# A nanobody against an anti-sigma factor antagonist

The target was an anti-sigma factor antagonist from Chlorobiales, or possibly one domain of it. Its site combined a largely hydrophobic helical surface with a loop whose backbone was open to hydrogen bonding.

Target sequence: MHVKEHEESGIVVLKLKGDLLGGDDYQTFKDTLKKYISEGKKDFVIDLRKVTYINSSGIGMLVSGMTTVTNAEGTFKLANVEQNIHNVFTITNLISIFDVYETLEDALNAE

Starting nanobody: EVQLQASGGGLVQAGGSLRLSCAASGSIDGNYIRAWYRQSPGKERELVAKSLGDYTYYADSVKGRFTISNDAAKNTVDLQMNSLKPEDTAVYYCNAQLIDVNPRGYTLTSVWGQGTQVTVSS

Structure prediction before any mutation:
Amino acid sequence: MHVKEHEESGIVVLKLKGDLLGGDDYQTFKDTLKKYISEGKKDFVIDLRKVTYINSSGIGMLVSGMTTVTNAEGTFKLANVEQNIHNVFTITNLISIFDVYETLEDALNAE
Amino acid sequence: EVQLQASGGGLVQAGGSLRLSCAASGSIDGNYIRAWYRQSPGKERELVAKSLGDYTYYADSVKGRFTISNDAAKNTVDLQMNSLKPEDTAVYYCNAQLIDVNPRGYTLTSVWGQGTQVTVSS
Repeated sequence: MHVKEHEESGIVVLKLKGDLLGGDDYQTFKDTLKKYISEGKKDFVIDLRKVTYINSSGIGMLVSGMTTVTNAEGTFKLANVEQNIHNVFTITNLISIFDVYETLEDALNAE
Repeated sequence: EVQLQASGGGLVQAGGSLRLSCAASGSIDGNYIRAWYRQSPGKERELVAKSLGDYTYYADSVKGRFTISNDAAKNTVDLQMNSLKPEDTAVYYCNAQLIDVNPRGYTLTSVWGQGTQVTVSS
């Protein structure tokens, strides 16, 4: 997994690329979130447009990231959730715990 | 190839406690959706508790009484059941769901264990 970071109007955008398999990516993802939180930046959009593969461990990483941010009283939004990922979230009843947007623009403009 | 085995059931008086364990055989990491279901005679199997990473879910009927947890040392998913009631009497099943998603589709593999009987007498 590769992460590109930038900020848009006070919101931290994390663009994830490649395969989300958990493992070492879990720690990298969590450390990135904690870094911004320690700087007082608590509002995140996770852009999944470039994700090519995700398994249960990768989904667990996203859940752990969401928990980390919400415990810091921030916001954690998913953008560009591909239809197959959305379907799996629906079937496994995980869709209700994520704040999901079709596009990055929608996620950035929500509130 | 993955097999699950639930254990720890038995007969207990109302207000008592039981701990169920679900052991996995084969290669399965701890980052899958883990669940406990139960089924009473003549009823549909119902979800009791579910976990993935830090996320947990409990059916309303068991909230505050049941706790799902991992035991990494034993490679088990446990269900601690406290303050048991006669209506908790059922066969309890553990379940694992493994997910793989790519641009062309997804795979959801659901693995079930054999059940363990829990009987709560009044």

All structures and binding outcomes here were computed, and none was measured. Numbering runs sequentially along each chain, without an antibody scheme. Each variant was built on, and compared with, the best design so far, called the working design.

## The helical face opposite CDR2

The first variant changed binder tyrosine 32 to lysine, lysine 50 to arginine and leucine 108 to arginine. Tyr32 had grazed target Ser56, while Lys50 hydrogen-bonded to the backbone of target Thr92 and Leu108 lay against that residue. The modelled interface was plausibly less stable, and the starting design stayed. Both arginines bonded to target backbone, but added charge may have suited this hydrophobic patch poorly.

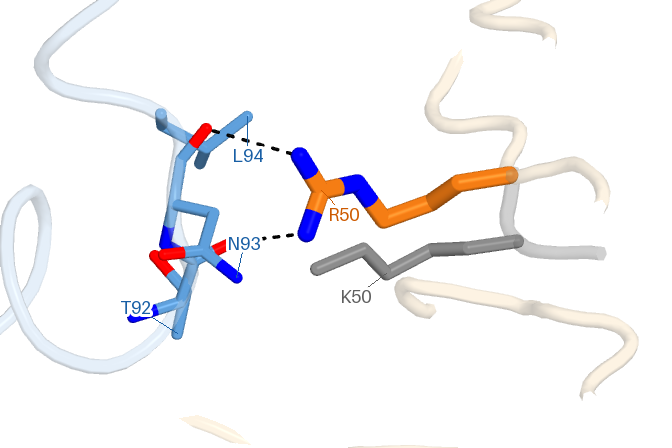
Lysine 50 to arginine beside target Thr92, Asn93 and Leu94, with the old side chain gray, the new orange and the target blue. Each close-up shows one of several predicted models, with close polar atoms joined by dashes; a bond that most other predictions lack is treated as absent in the text.

Next came tyrosine 55 to phenylalanine, tyrosine 57 to isoleucine and glutamine 97 to leucine. Tyr55 had rested on target Leu94 and Ile97, and the other two had made little contact. In silico this looked like an upgrade, and it became the working design. Phe55 met target Val63, Met66 and Ile97, and Ile57 also reached that isoleucine. Nonpolar side chains probably matched this surface better, though no single mutation could be credited.

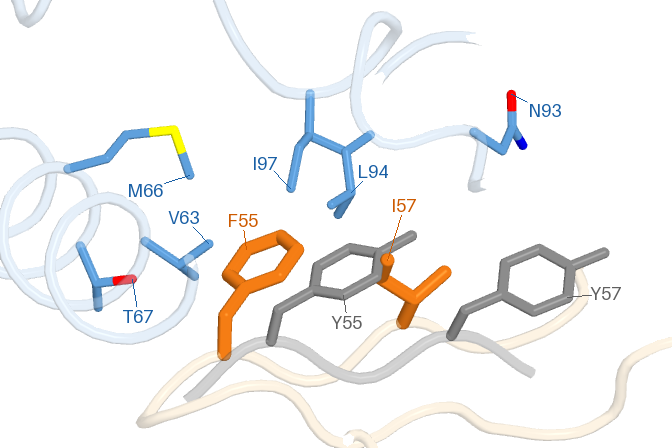
Tyrosine 55 to phenylalanine and tyrosine 57 to isoleucine near target Val63, Met66 and Ile97.

## CDR2 and CDR3 across the helices and loop

Leucine 52 to isoleucine, phenylalanine 55 to tyrosine and valine 101 to glycine followed. Leu52 and Phe55 had shared target Val63, while Val101 paired its backbone with target Ile54 and nestled against Asn84, Ile85 and Val88. Per the model, affinity probably fell. Tyr55 kept its neighbors, but Gly101 lost both pairing and packing, suggesting that the valine side chain had held the loop in place.

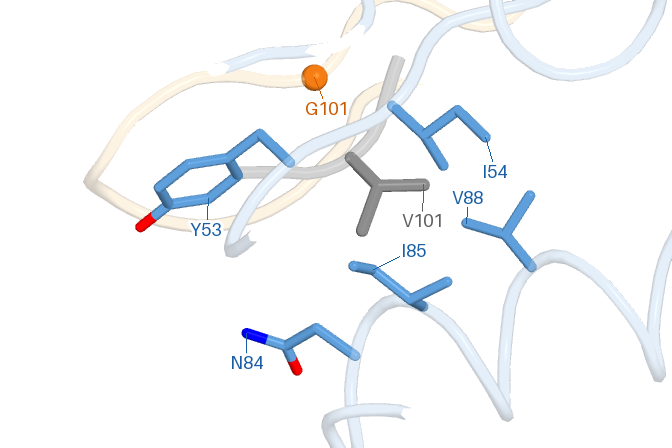
Valine 101 to glycine near target Ile54, Ile85 and Val88.

Another variant combined aspartate 54 to serine, isoleucine 99 to threonine and valine 101 to glycine. Asp54 had bonded to target Tyr26 and formed a salt bridge with Lys30, and Ile99 had paired with target Ser56 while touching Ile59 and Val88. The predicted interaction suffered severely. No reliable binding geometry emerged, perhaps because two hydrophobic anchors were weakened together.

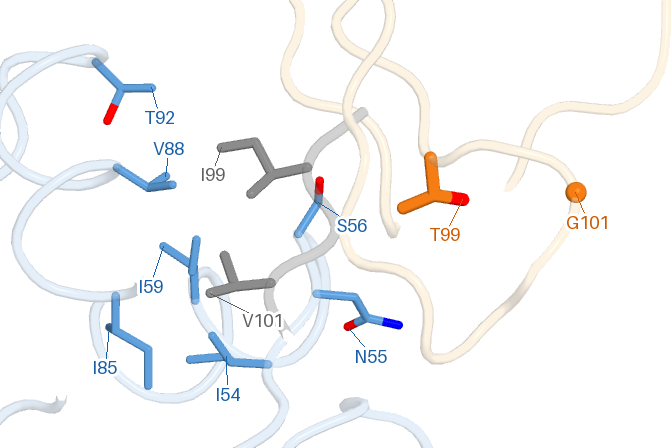
Isoleucine 99 to threonine and valine 101 to glycine, laid onto the earlier pose, near target Ile54, Ile59 and Val88.

Phenylalanine 55 to leucine, tyrosine 106 to asparagine and leucine 108 to isoleucine altered residues that had covered target Met66, Ile91 and Val88, respectively. The interface was expected to become neither stronger nor weaker, and the mutations were not kept. Leu55 touched target Val63, Thr67 and Ile97, Asn106 hydrogen-bonded to target Asn84, and Ile108 added target Thr92. New contacts apparently offset those lost.

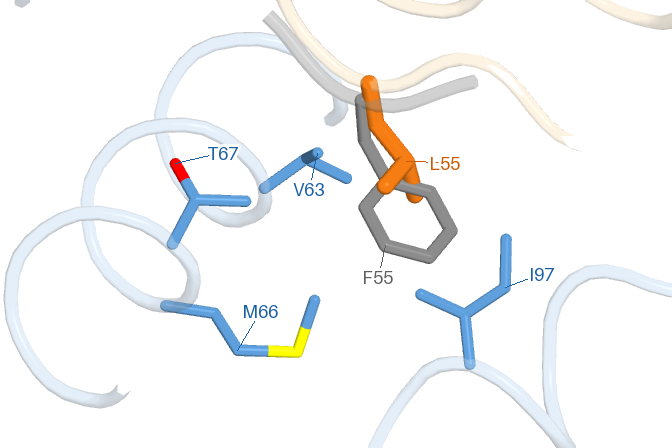
Phenylalanine 55 to leucine among target Val63, Met66, Thr67 and Ile97.

Glycine 53 to leucine, aspartate 54 to proline and asparagine 102 to aspartate came together. Gly53 had lacked a steady partner, Asp54 had held target Tyr26 and Lys30, and Asn102 had touched target Tyr53 and Asn84. The computed interface was plausibly less stable. Asp102 preserved its contacts, whereas Pro54 lay against target Ser64, so the lost polar bonds or a stiffer CDR2 may have been responsible.

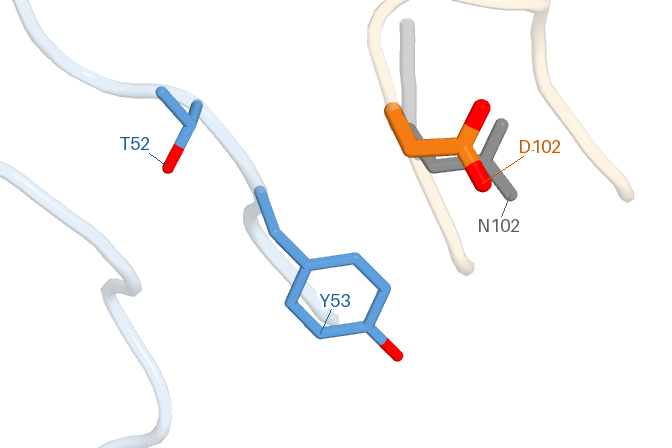
Asparagine 102 to aspartate beside target Thr52 and Tyr53.

Isoleucine 57 to phenylalanine, isoleucine 99 to asparagine and valine 101 to tryptophan replaced residues that had leaned on target Ile97, Ile59 and Ile54, respectively. In silico this looked like a major downgrade. The nanobody could not be placed with confidence; asparagine was possibly too polar for its site, and tryptophan too large.

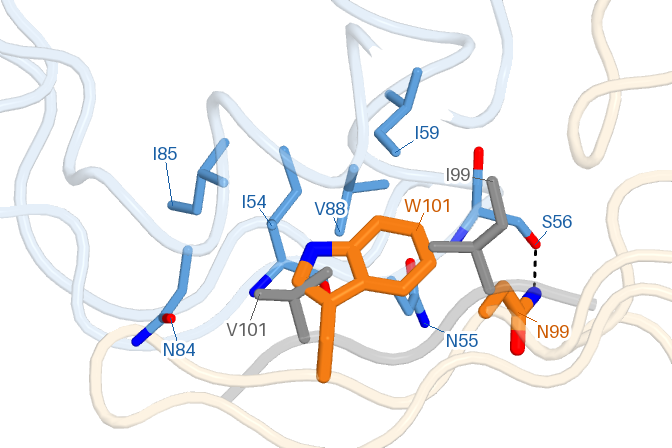
Valine 101 to tryptophan and isoleucine 99 to asparagine near target Ile54, Ile59 and Val88.

## CDR1 and CDR3 around target Ser56

Asparagine 31 to tryptophan was joined by leucine 98 to phenylalanine and arginine 104 to serine. Asn31 had hydrogen-bonded to target Ser56 and Ser57, while the others only brushed the surface. Per the model, affinity probably rose, and all three mutations entered the working design. Trp31 spread over target Ser56, Ile59 and Gly60, with a backbone bond to Ser57. Phe98 and Ser104 stayed peripheral, making the broad indole ring the likeliest contributor, although it was not tested alone.

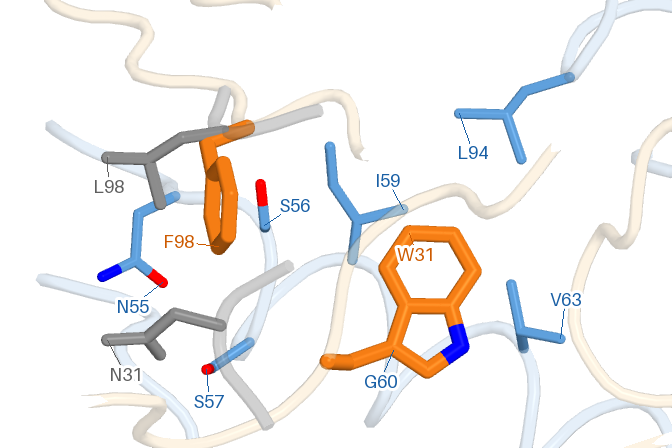
Asparagine 31 to tryptophan and leucine 98 to phenylalanine near target Ser56, Ile59 and Gly60.

The next variant carried phenylalanine 55 to valine, valine 101 to phenylalanine and serine 104 to asparagine. Phe55 had touched target Met66 and Ile97, Val101 had sat between target Ile54 and Val88, and Ser104 had skimmed target Asn84. The predicted interaction suffered greatly. Val55 no longer reached Met66, and Phe101 kept its backbone pairing but lost Val88, suggesting that shape mattered as well as hydrophobicity.

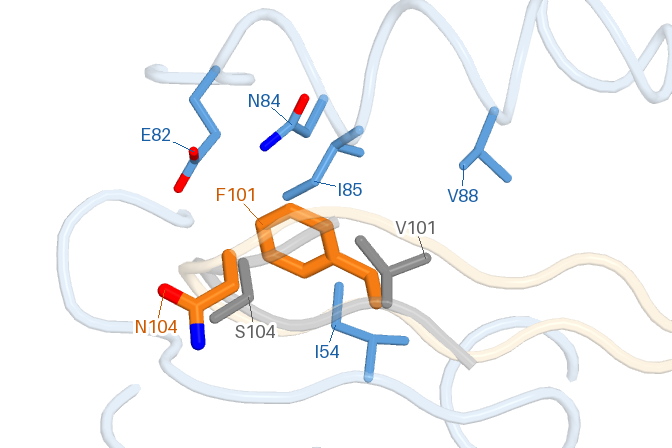
Valine 101 to phenylalanine and serine 104 to asparagine near target Ile54, Asn84 and Val88.

Tyrosine 32 to phenylalanine, phenylalanine 55 to glycine and valine 101 to threonine changed a light contact with target Ser56 and the packing on target Met66 and Ile54. The interface was expected to become much weaker. No dependable pose was found. Removing the ring at 55 while putting a hydroxyl at 101 may have undermined both hydrophobic patches.

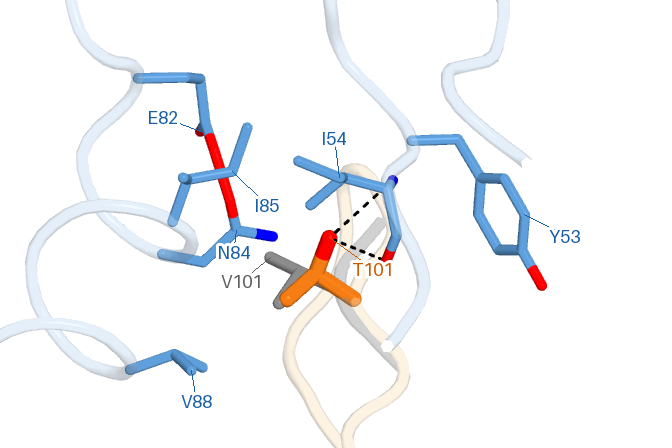
Valine 101 to threonine near target Ile54, Ile85 and Val88.

Aspartate 29 to isoleucine, tyrosine 32 to leucine and serine 104 to isoleucine involved residues that had only grazed target Ser57, Ser56 and Asn84. The modelled interface was plausibly far less stable. The replacements remained marginal, yet binder Trp31 lost its hold on target Ser56, Ser57 and Ile59. Its original CDR1 neighbors may have helped to position it.

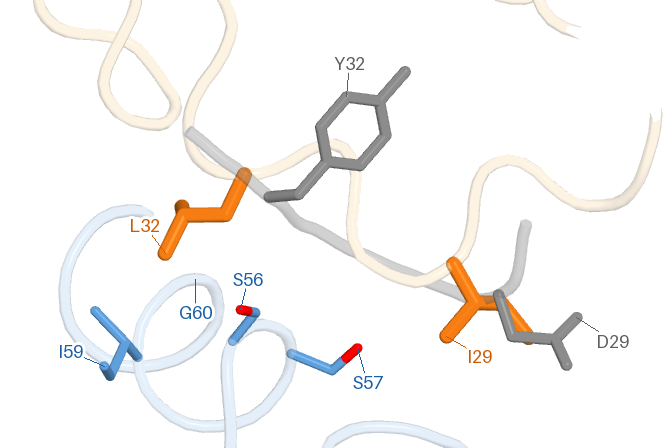
Tyrosine 32 to leucine and aspartate 29 to isoleucine near target Ser56 and Ser57.

## The CDR2 turn and the CDR3 tip

Aspartate 29 to asparagine was combined with glycine 53 to leucine and aspartate 54 to tyrosine. The first two had made scant contact, and Asp54 now lay on target Thr67. In silico this looked like a downgrade. Leu53 and Tyr54 both reached target Ser64, but binder Lys50 lost its bond to target Asn93. As in the earlier Leu53 variant, the turn may have accommodated extra bulk poorly.

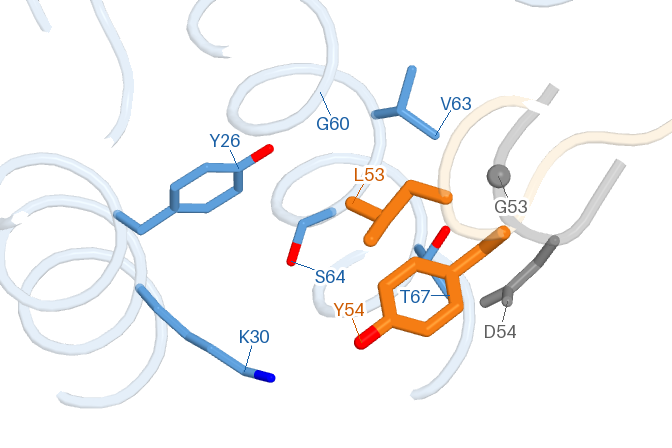
Glycine 53 to leucine and aspartate 54 to tyrosine near target Gly60, Ser64 and Thr67.

Leucine 52 to valine, aspartate 100 to threonine and proline 103 to arginine followed. Leu52 had covered target Asn93, Leu94 and Ile97, Asp100 had hydrogen-bonded to target Tyr53, and Pro103 had touched target Thr52. Per the model, affinity probably dropped sharply. Val52 exchanged Asn93 for target Val63, Thr100 touched Tyr53 without bonding, and Arg103 reached target Arg49 and Glu82. Losing the Tyr53 bond and proline's rigidity may have outweighed these gains.

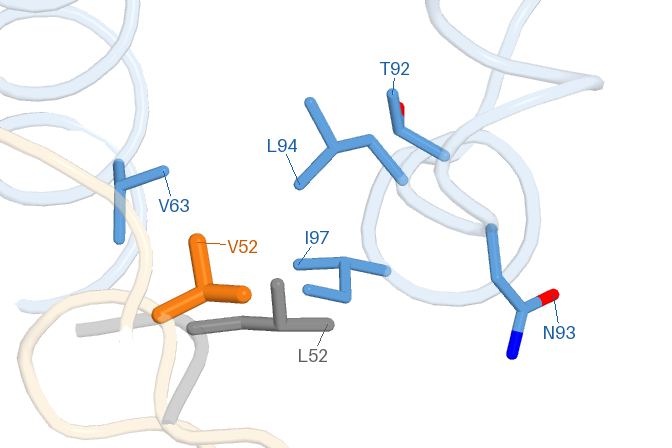
Leucine 52 to valine among target Val63, Asn93, Leu94 and Ile97.

## CDR1 and the neighboring loops

Tryptophan 31 to tyrosine, isoleucine 33 to threonine and valine 101 to isoleucine altered contacts with target Ile59, Thr92 and Ile54, respectively. The predicted interaction suffered heavily. Ile101 retained valine's partners, whereas Tyr31 touched only target Ser57 and Thr33 had no steady partner. The contacts pointed toward CDR1, without excluding crowding at 101.

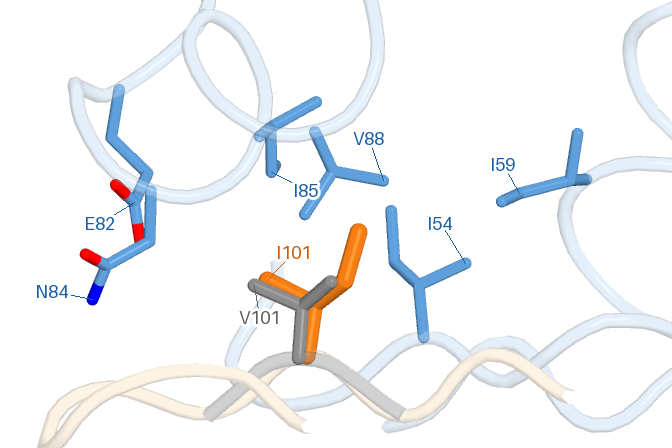
Valine 101 to isoleucine among target Ile54, Ile85 and Val88.

Tryptophan 31 to asparagine, phenylalanine 55 to tyrosine and phenylalanine 98 to leucine restored starting residues. Trp31 had covered target Ile59 and Gly60, Phe55 had met target Met66, and Phe98 had brushed target Ser56. The interface was expected to become weaker. Asn31 regained its serine hydrogen bonds and Tyr55 remained well packed, consistent with a cost for losing the indole surface.

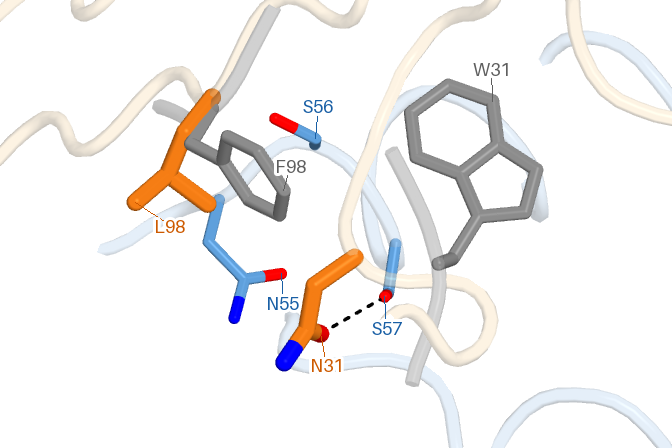
Tryptophan 31 to asparagine and phenylalanine 98 to leucine near target Ser56 and Ser57, with the old binder laid onto the new pose.

Tryptophan 31 to asparagine was also tried with isoleucine 99 to valine and valine 101 to glycine. Together the old residues had covered target Ile54, Ile59 and Val88. The computed interface was plausibly much less stable. Val99 kept isoleucine's contacts, but Asn31 held only target Ser57 and Gly101 lost its backbone pairing, so losses in two loops probably added up.

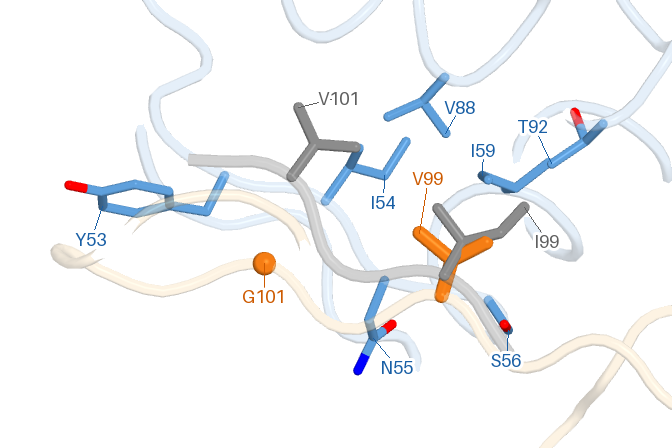
Isoleucine 99 to valine and valine 101 to glycine near target Ile54, Ser56 and Val88.

Glycine 30 to leucine, isoleucine 57 to glutamate and tyrosine 106 to serine came next. Gly30 had skimmed target Ser57, Ile57 had touched target Asn93, and Tyr106 had covered target Val88 and Ile91. In silico this looked like a steep downgrade. None of the replacements made firm contact, and binder Trp31 lost most of its partners, possibly because leucine reshaped CDR1.

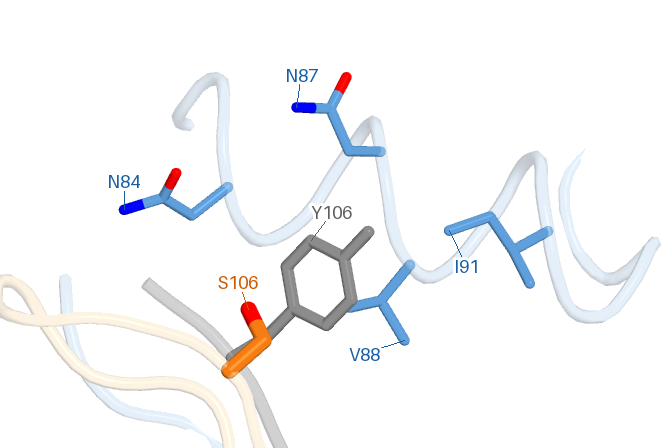
Tyrosine 106 to serine near target Asn84, Val88 and Ile91.

## The interface as a whole

The best design carried tyrosine 55 to phenylalanine, tyrosine 57 to isoleucine and glutamine 97 to leucine, together with asparagine 31 to tryptophan, leucine 98 to phenylalanine and arginine 104 to serine. It was predicted to bind far better than the start, through a confidently modelled interface.

Its sequence: EVQLQASGGGLVQAGGSLRLSCAASGSIDGWYIRAWYRQSPGKERELVAKSLGDFTIYADSVKGRFTISNDAAKNTVDLQMNSLKPEDTAVYYCNALFIDVNPSGYTLTSVWGQGTQVTVSS

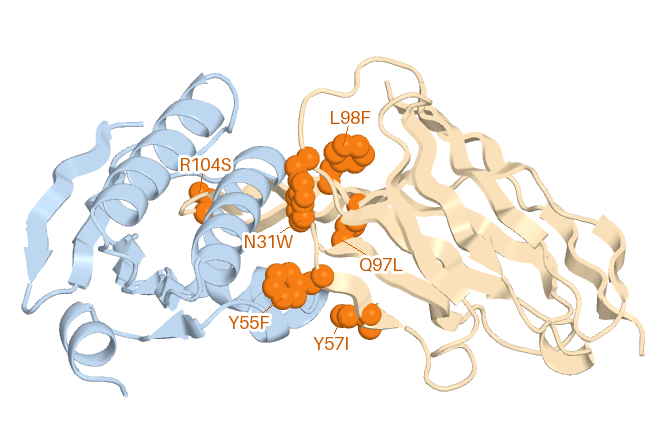
The final complex, with the target pale blue, the binder pale orange and side chains that differ from the start as orange spheres.

The predictions favored compact aliphatic residues in CDR3, with binder Ile99 and Val101 pairing their backbones with target Ser56 and Ile54 while packing around Val88. Every variant that replaced Val101 fared worse, although each carried other mutations. They also favored tryptophan at binder position 31 over target Ile59 and Gly60, and a hydrophobic CDR2 face of Leu52, Phe55 and Ile57, with leucine tolerated at 55 in one combination. Binder Lys50 and Asp100 supplied flanking hydrogen bonds.

The predictions went against combinations that put polar residues at 99 or 101, glycine or an aromatic ring at 101, or small side chains at 55. They also disfavored those that replaced the loop glycines at 30 and 53 or altered the neighbors of Trp31, even where the original residues scarcely met the target.